Mutating a nanobody against ribosomal protein uS17

The target is bacterial small ribosomal subunit protein uS17: MSERGFNRTIKGVVVSNKMDKTIVIRAERLVKHPVFHKYTRKHVKYMVHDEKNECKVGDTVIVMESRPLSRLKRWRMLRIVAKAE

The starting nanobody, numbered sequentially along its chain, is: QVQLVETGGGLVQAGGSLRLSCAASGSTSNILLVGWFRQAPGKEREFVATIAWYRDITYYADSVKGRFTISRDNGKNMVYLQMHSLKPEDTAIYYCAAKTIDEDNLDKYYDYWGQGTQVTVSS

All structures and changes in binding described here are computed predictions, not measurements.

Round 1 applies p.Lys99Tyr + p.Ile101Val + p.Asn105Leu to CDR3 of the starting nanobody, which serves as the reference. Lys99 packs against target Thr9, Ile101 meets target Ile62 and Arg79, and Asn105 grazes Thr9. Predicted affinity is far lower. No reliable pose emerges, so the responsible mutation cannot be identified.

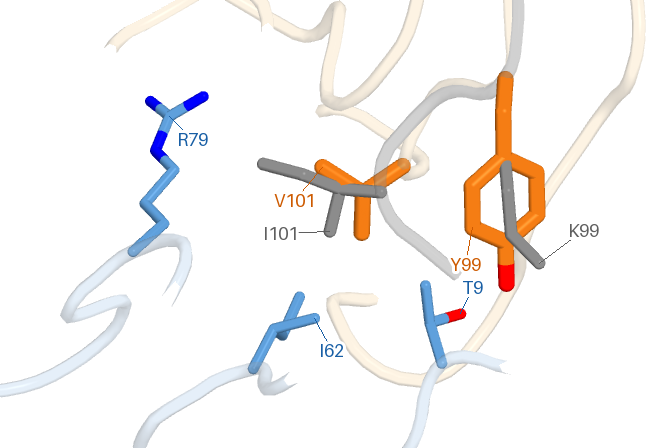
Mutations p.Lys99Tyr + p.Ile101Val, overlaid on the reference pose near target Thr9, Ile62 and Arg79, with old side chains gray, new ones orange and target residues blue. Throughout, dashed lines are the polar contacts of just the one model drawn; the text follows the consensus of the predictions, so the two can differ.

Round 2 changes the same residues, with the same contacts, through p.Lys99Asp + p.Ile101Trp + p.Asn105Tyr. The variant is predicted to bind much more weakly. Its placement is uncertain, but a reversed charge and two bulky rings may be more than this loop can accommodate.

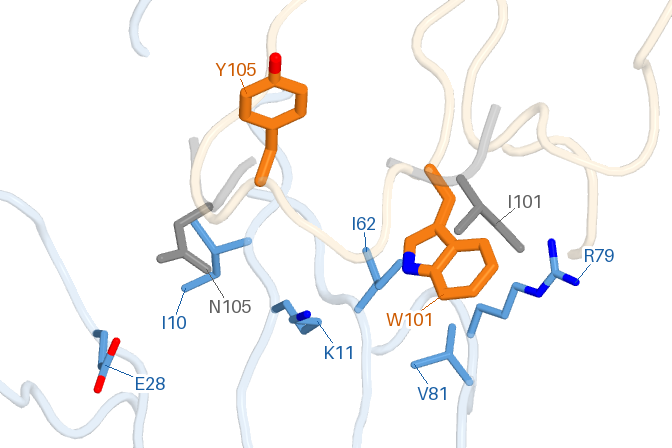
Mutations p.Ile101Trp + p.Asn105Tyr near target Lys11, Ile62 and Arg79.

Round 3 introduces p.Leu32Ile + p.Ile57Trp + p.Lys108Trp. Leu32 in CDR1 touches target Ile62 and Arg79, and Ile57 in CDR2 touches target Met64 and Arg76. Lys108 in CDR3 lies against target Arg4 and Arg8, with a backbone hydrogen bond to Gly5. The result is inferior by the score. The tryptophans may crowd the interface, though no dependable pose is available to show it.

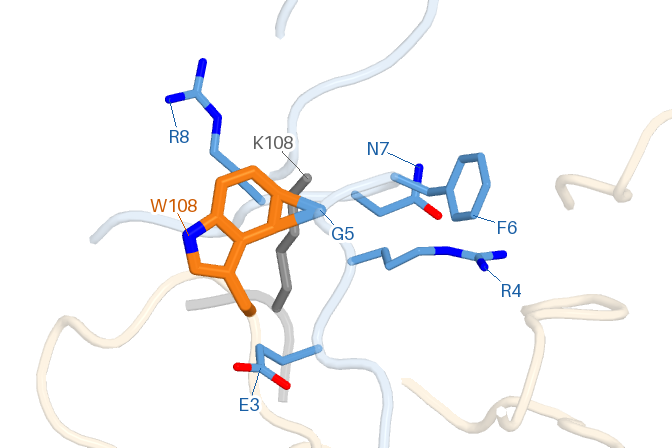
Mutation p.Lys108Trp beside target Arg4, Gly5 and Arg8.

In round 4, p.Leu32Trp + p.Tyr54His + p.Asn105Tyr replaces two residues touching target Arg79, Leu32 and CDR2's Tyr54, along with the peripheral Asn105. This is a far poorer predicted binder. The complex is unresolved; one possibility is that tryptophan is too large for the space leucine fills.

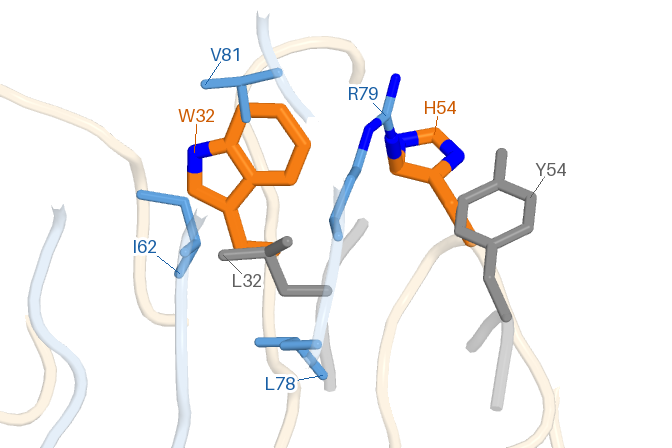
Mutations p.Leu32Trp + p.Tyr54His near target Ile62 and Arg79.

Round 5 alters CDR3 with p.Asp104Glu + p.Asp107Phe + p.Tyr109Trp. Asp104 brushes target Lys11, Asp107 brushes target Arg8 and Thr9, and Tyr109 packs against and hydrogen-bonds to target Arg4. Predicted affinity is lower. Glu104 makes no lasting contact, Phe107 reaches target Ile10, and Trp109 covers target Arg4 and Gly5 without the hydrogen bond. Binder Lys99 gains a hydrogen bond to the backbone of target Asn7, but binder Tyr59 and Leu106 lose contacts. The added aromatic surface apparently fails to repay these losses.

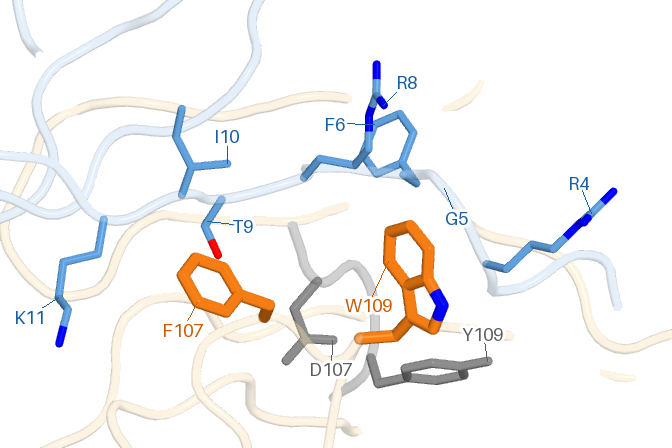
Mutations p.Tyr109Trp + p.Asp107Phe near target Arg4, Gly5 and Ile10.

Round 6 tests p.Leu32Glu + p.Leu33Met + p.Tyr54Glu. Leu32 and Tyr54 both contact target Arg79, while Leu33 in CDR1 rests on target Met64 and Leu78. By the score, the variant is far inferior. It yields no credible pose. A carboxylate at position 32 could pair with the arginine, but would probably be costly against hydrophobic target Ile62.

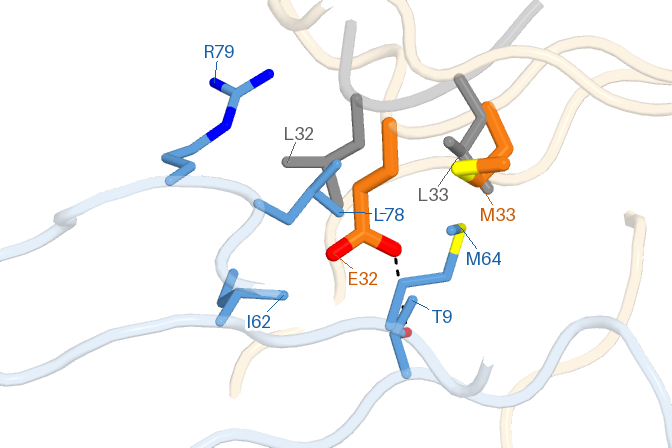
Mutations p.Leu32Glu + p.Leu33Met near target Ile62, Met64, Leu78 and Arg79.

Round 7 combines p.Leu33Ile + p.Ile57Ala + p.Tyr109Glu. Leu33 and Ile57 share target Met64, and Tyr109 engages target Arg4. Much weaker binding is predicted. The geometry is uncertain, but reshaping one aliphatic side chain and shortening the other plausibly leaves the methionine poorly covered.

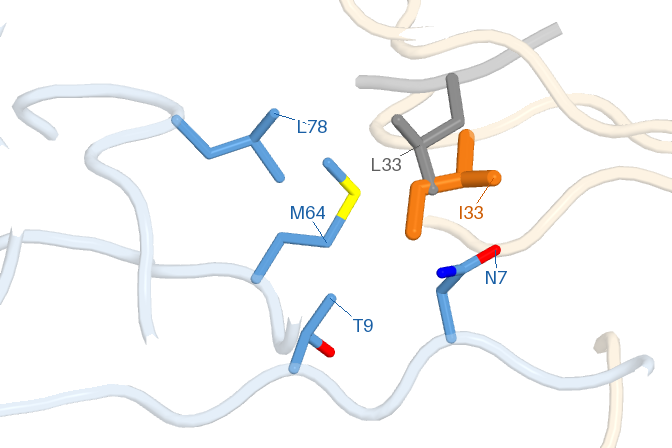
Mutation p.Leu33Ile beside target Met64 and Leu78.

Round 8 makes p.Tyr59Phe + p.Lys99Leu + p.Asp104Ser. Tyr59 in CDR2 contacts target Asn7, Met64 and Ser66; Lys99 meets target Thr9, and Asp104 skims target Lys11. Predicted affinity is far lower, with no trustworthy pose. Leucine can mimic lysine's hydrocarbon stem but not its amino group, which may matter here.

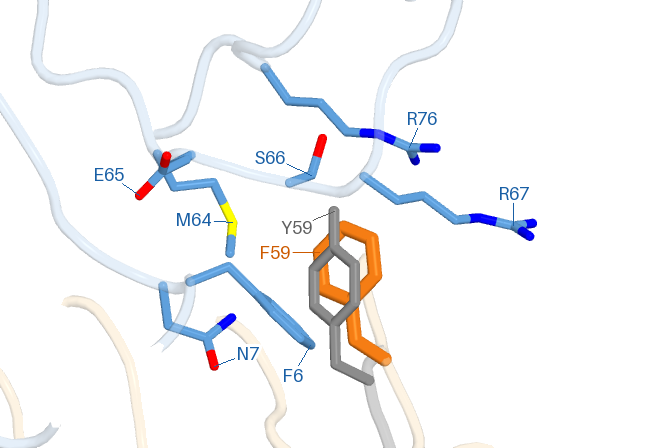
Mutation p.Tyr59Phe near target Asn7, Met64 and Ser66.

Round 9 brings p.Leu33Tyr + p.Ala52Met + p.Tyr110Lys. Leu33 sits on target Met64 and Leu78, Ala52 in CDR2 just reaches that same leucine, and Tyr110 in CDR3 lies on target Gly5. The variant is a much poorer predicted binder. No clear pose forms, but two enlarged side chains may compete for room beside target Leu78.

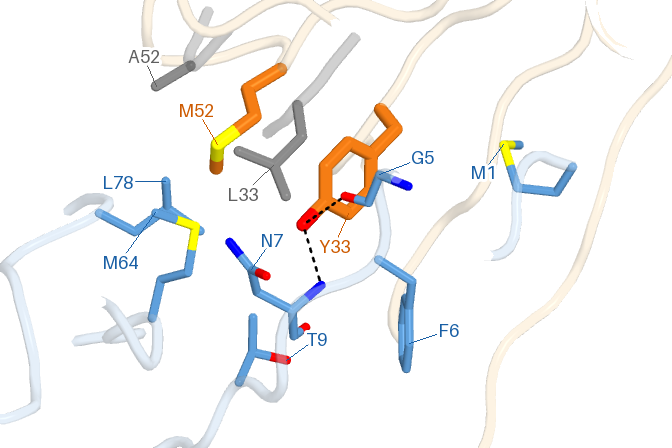
Mutations p.Leu33Tyr + p.Ala52Met near target Met64 and Leu78.

Round 10 tries p.Leu32Val + p.Ile57Val + p.Asp107Thr. Leu32 spans target Ile62 and Arg79, Ile57 spans target Met64 and Arg76, and Asp107 lightly touches target Arg8 and Thr9. The design is predicted to bind more weakly. Val32 loses Arg79, Val57 trades Met64 for target Leu78, and Thr107 only grazes Thr9. Contacts gained elsewhere, including a hydrogen bond from binder Tyr110 to target Asn7, seem not to offset the valines' shorter reach.

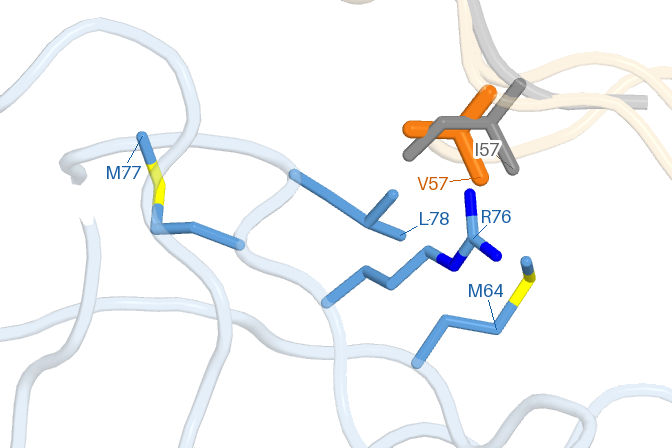
Mutation p.Ile57Val among target Met64, Arg76 and Leu78.

Round 11 applies p.Tyr54Glu + p.Thr100Val + p.Asn105Asp. Tyr54 leans on target Arg79; in CDR3, Thr100 has no stable contact and Asn105 grazes target Thr9. Predicted affinity is higher, and all three mutations enter the new reference. Glu54 keeps the packing against Arg79 and adds a salt bridge, whereas Val100 and Asp105 make no persistent contact. The pose shifts, bringing binder Leu33, Phe37 and Thr50 onto target Phe6 and moving binder Arg55 away from the like charge of target Lys52. The salt bridge is an attractive explanation, but Glu54 was also present in round 6, so any benefit evidently depends on the accompanying residues.

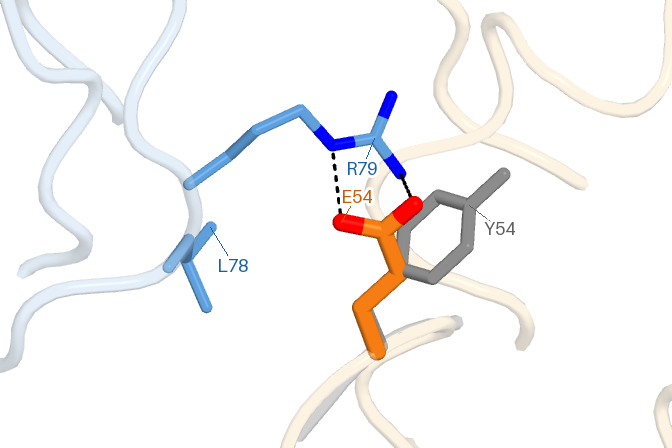
Mutation p.Tyr54Glu beside target Leu78 and Arg79.

Round 12 adds p.Asn30Gly + p.Glu103Phe + p.Asp111Val. Asn30 in CDR1 skims target Arg79; in CDR3, Glu103 lacks a steady partner and Asp111 brushes target Phe6. This design is predicted to bind more tightly and becomes the reference. Gly30 and Phe103 only graze Arg79, while Val111 packs against Phe6. Binder Ile101 gains contact with Arg79 but leaves target Ile62. A nonpolar valine probably suits the phenyl ring better than a carboxylate does, although its contribution is not isolated.

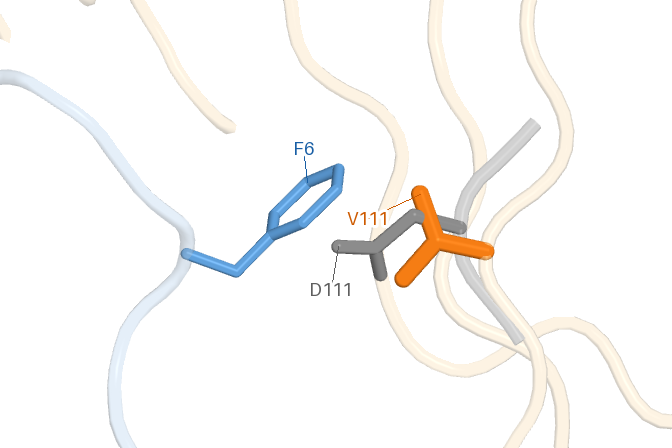
Mutation p.Asp111Val beside target Phe6.

Round 13 tests p.Ser29Ala + p.Leu33Gly + p.Val111Ile. Ser29 in CDR1 forms a backbone hydrogen bond with target Arg79, Leu33 now contacts target Phe6, Met64 and Leu78, and Val111 also meets Phe6. The outcome is far inferior by the score. No pose is secure, but glycine would remove a side chain linking three hydrophobic target residues.

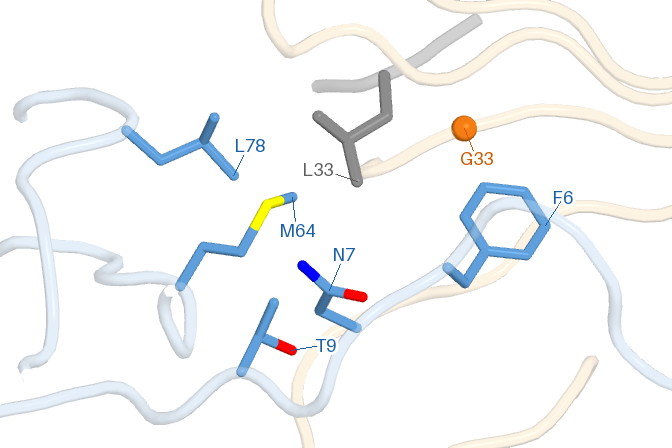
Mutation p.Leu33Gly near target Phe6, Met64 and Leu78.

Round 14 introduces p.Tyr59Trp + p.Ala98Gly + p.Asp107Asn. Tyr59 contacts target Met64 and Ser66, hydrogen-bonding to the serine. Ala98 in CDR3 grazes target Phe6, and Asp107 now forms a salt bridge with target Lys11. Predicted affinity is essentially unchanged, and the reference stands. Trp59 packs against target Ser66 and Arg67, Gly98 still grazes Phe6, and Asn107 only brushes Lys11. The lost hydrogen bond and salt bridge may be dispensable, or offset by the larger ring.

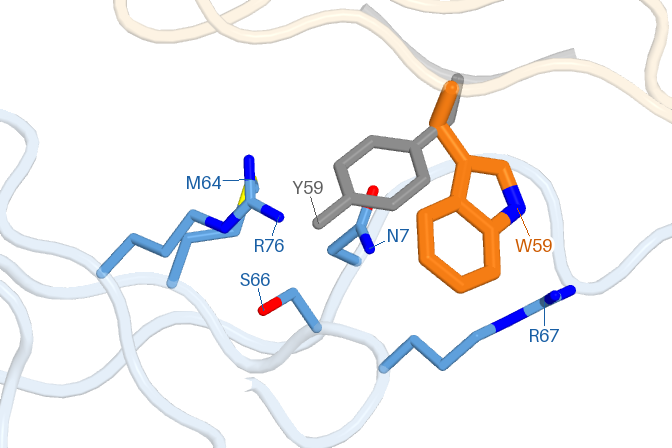
Mutation p.Tyr59Trp near target Met64, Ser66 and Arg67.

Round 15 makes p.Thr50Gln + p.Glu54Lys + p.Lys99Phe. Thr50 in CDR2 touches target Phe6, and Glu54 pairs with target Arg79. Lys99 packs against target Phe6 and Thr9, hydrogen-bonding to Thr9 and the Asn7 backbone. The variant is a far poorer predicted binder. Its pose is unreliable, but Lys54 would likely repel Arg79, and phenylalanine's ring cannot supply the hydrogen bonds.

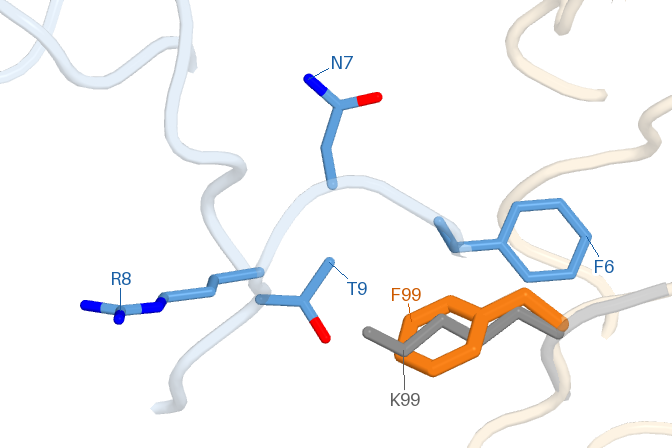
Mutation p.Lys99Phe, overlaid on the reference pose near target Phe6, Asn7 and Thr9.

Round 16 applies p.Leu33Asn + p.Thr50Ala + p.Arg55Ser. Leu33 and Thr50 flank target Phe6, while Arg55 in CDR2 rests on target Leu78 and forms a salt bridge with the target's Glu54. Predicted affinity is far lower. With no convincing pose, the cause is uncertain, though the mutations would reduce hydrophobic packing and remove a charge pair.

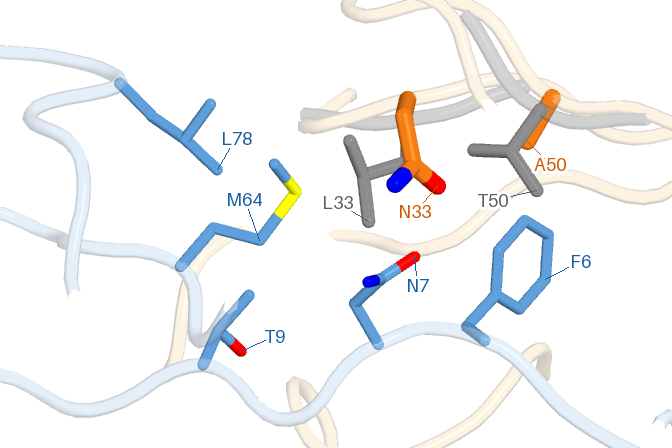
Mutations p.Leu33Asn + p.Thr50Ala, overlaid on the reference pose near target Phe6, Met64 and Leu78.

The best design is that of round 12, carrying p.Asn30Gly + p.Tyr54Glu + p.Thr100Val + p.Glu103Phe + p.Asn105Asp + p.Asp111Val. It is far superior to the start by the score, and its interface is modelled with moderate confidence. Its sequence is: QVQLVETGGGLVQAGGSLRLSCAASGSTSGILLVGWFRQAPGKEREFVATIAWERDITYYADSVKGRFTISRDNGKNMVYLQMHSLKPEDTAIYYCAAKVIDFDDLDKYYVYWGQGTQVTVSS

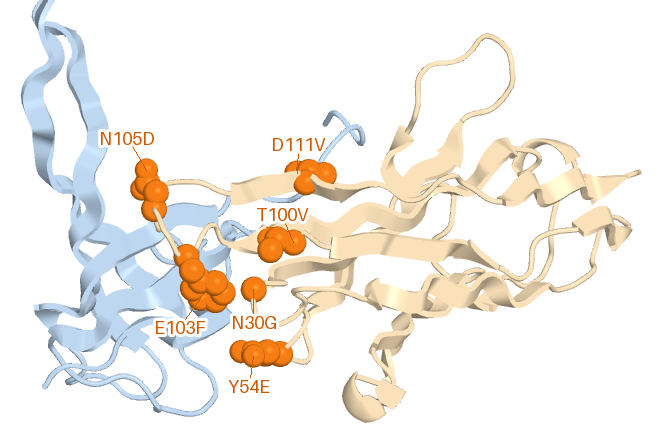
The final complex, with the target pale blue, the nanobody pale orange and mutated side chains as orange spheres.

The predictions favor a binder that covers target Phe6, Ile62, Met64 and Leu78 with medium-sized aliphatic side chains: Leu32, Leu33, Ile57 and Val111. They also favor complementary polar groups. Binder Glu54 and the backbone at positions 29 and 31 engage target Arg79, binder Arg55 pairs with the target's Glu54, and binder Lys99 hydrogen-bonds to target Asn7 and Thr9. Positions 59 and 107 appear more tolerant.

The changes to avoid are replacing binder Leu33 or Lys99, since every variant that does so is a far poorer predicted binder, resizing or reshaping Leu32 and Ile57, and placing positive charge opposite target Arg79. Because the mutations always come in groups, these preferences remain inferences about individual positions.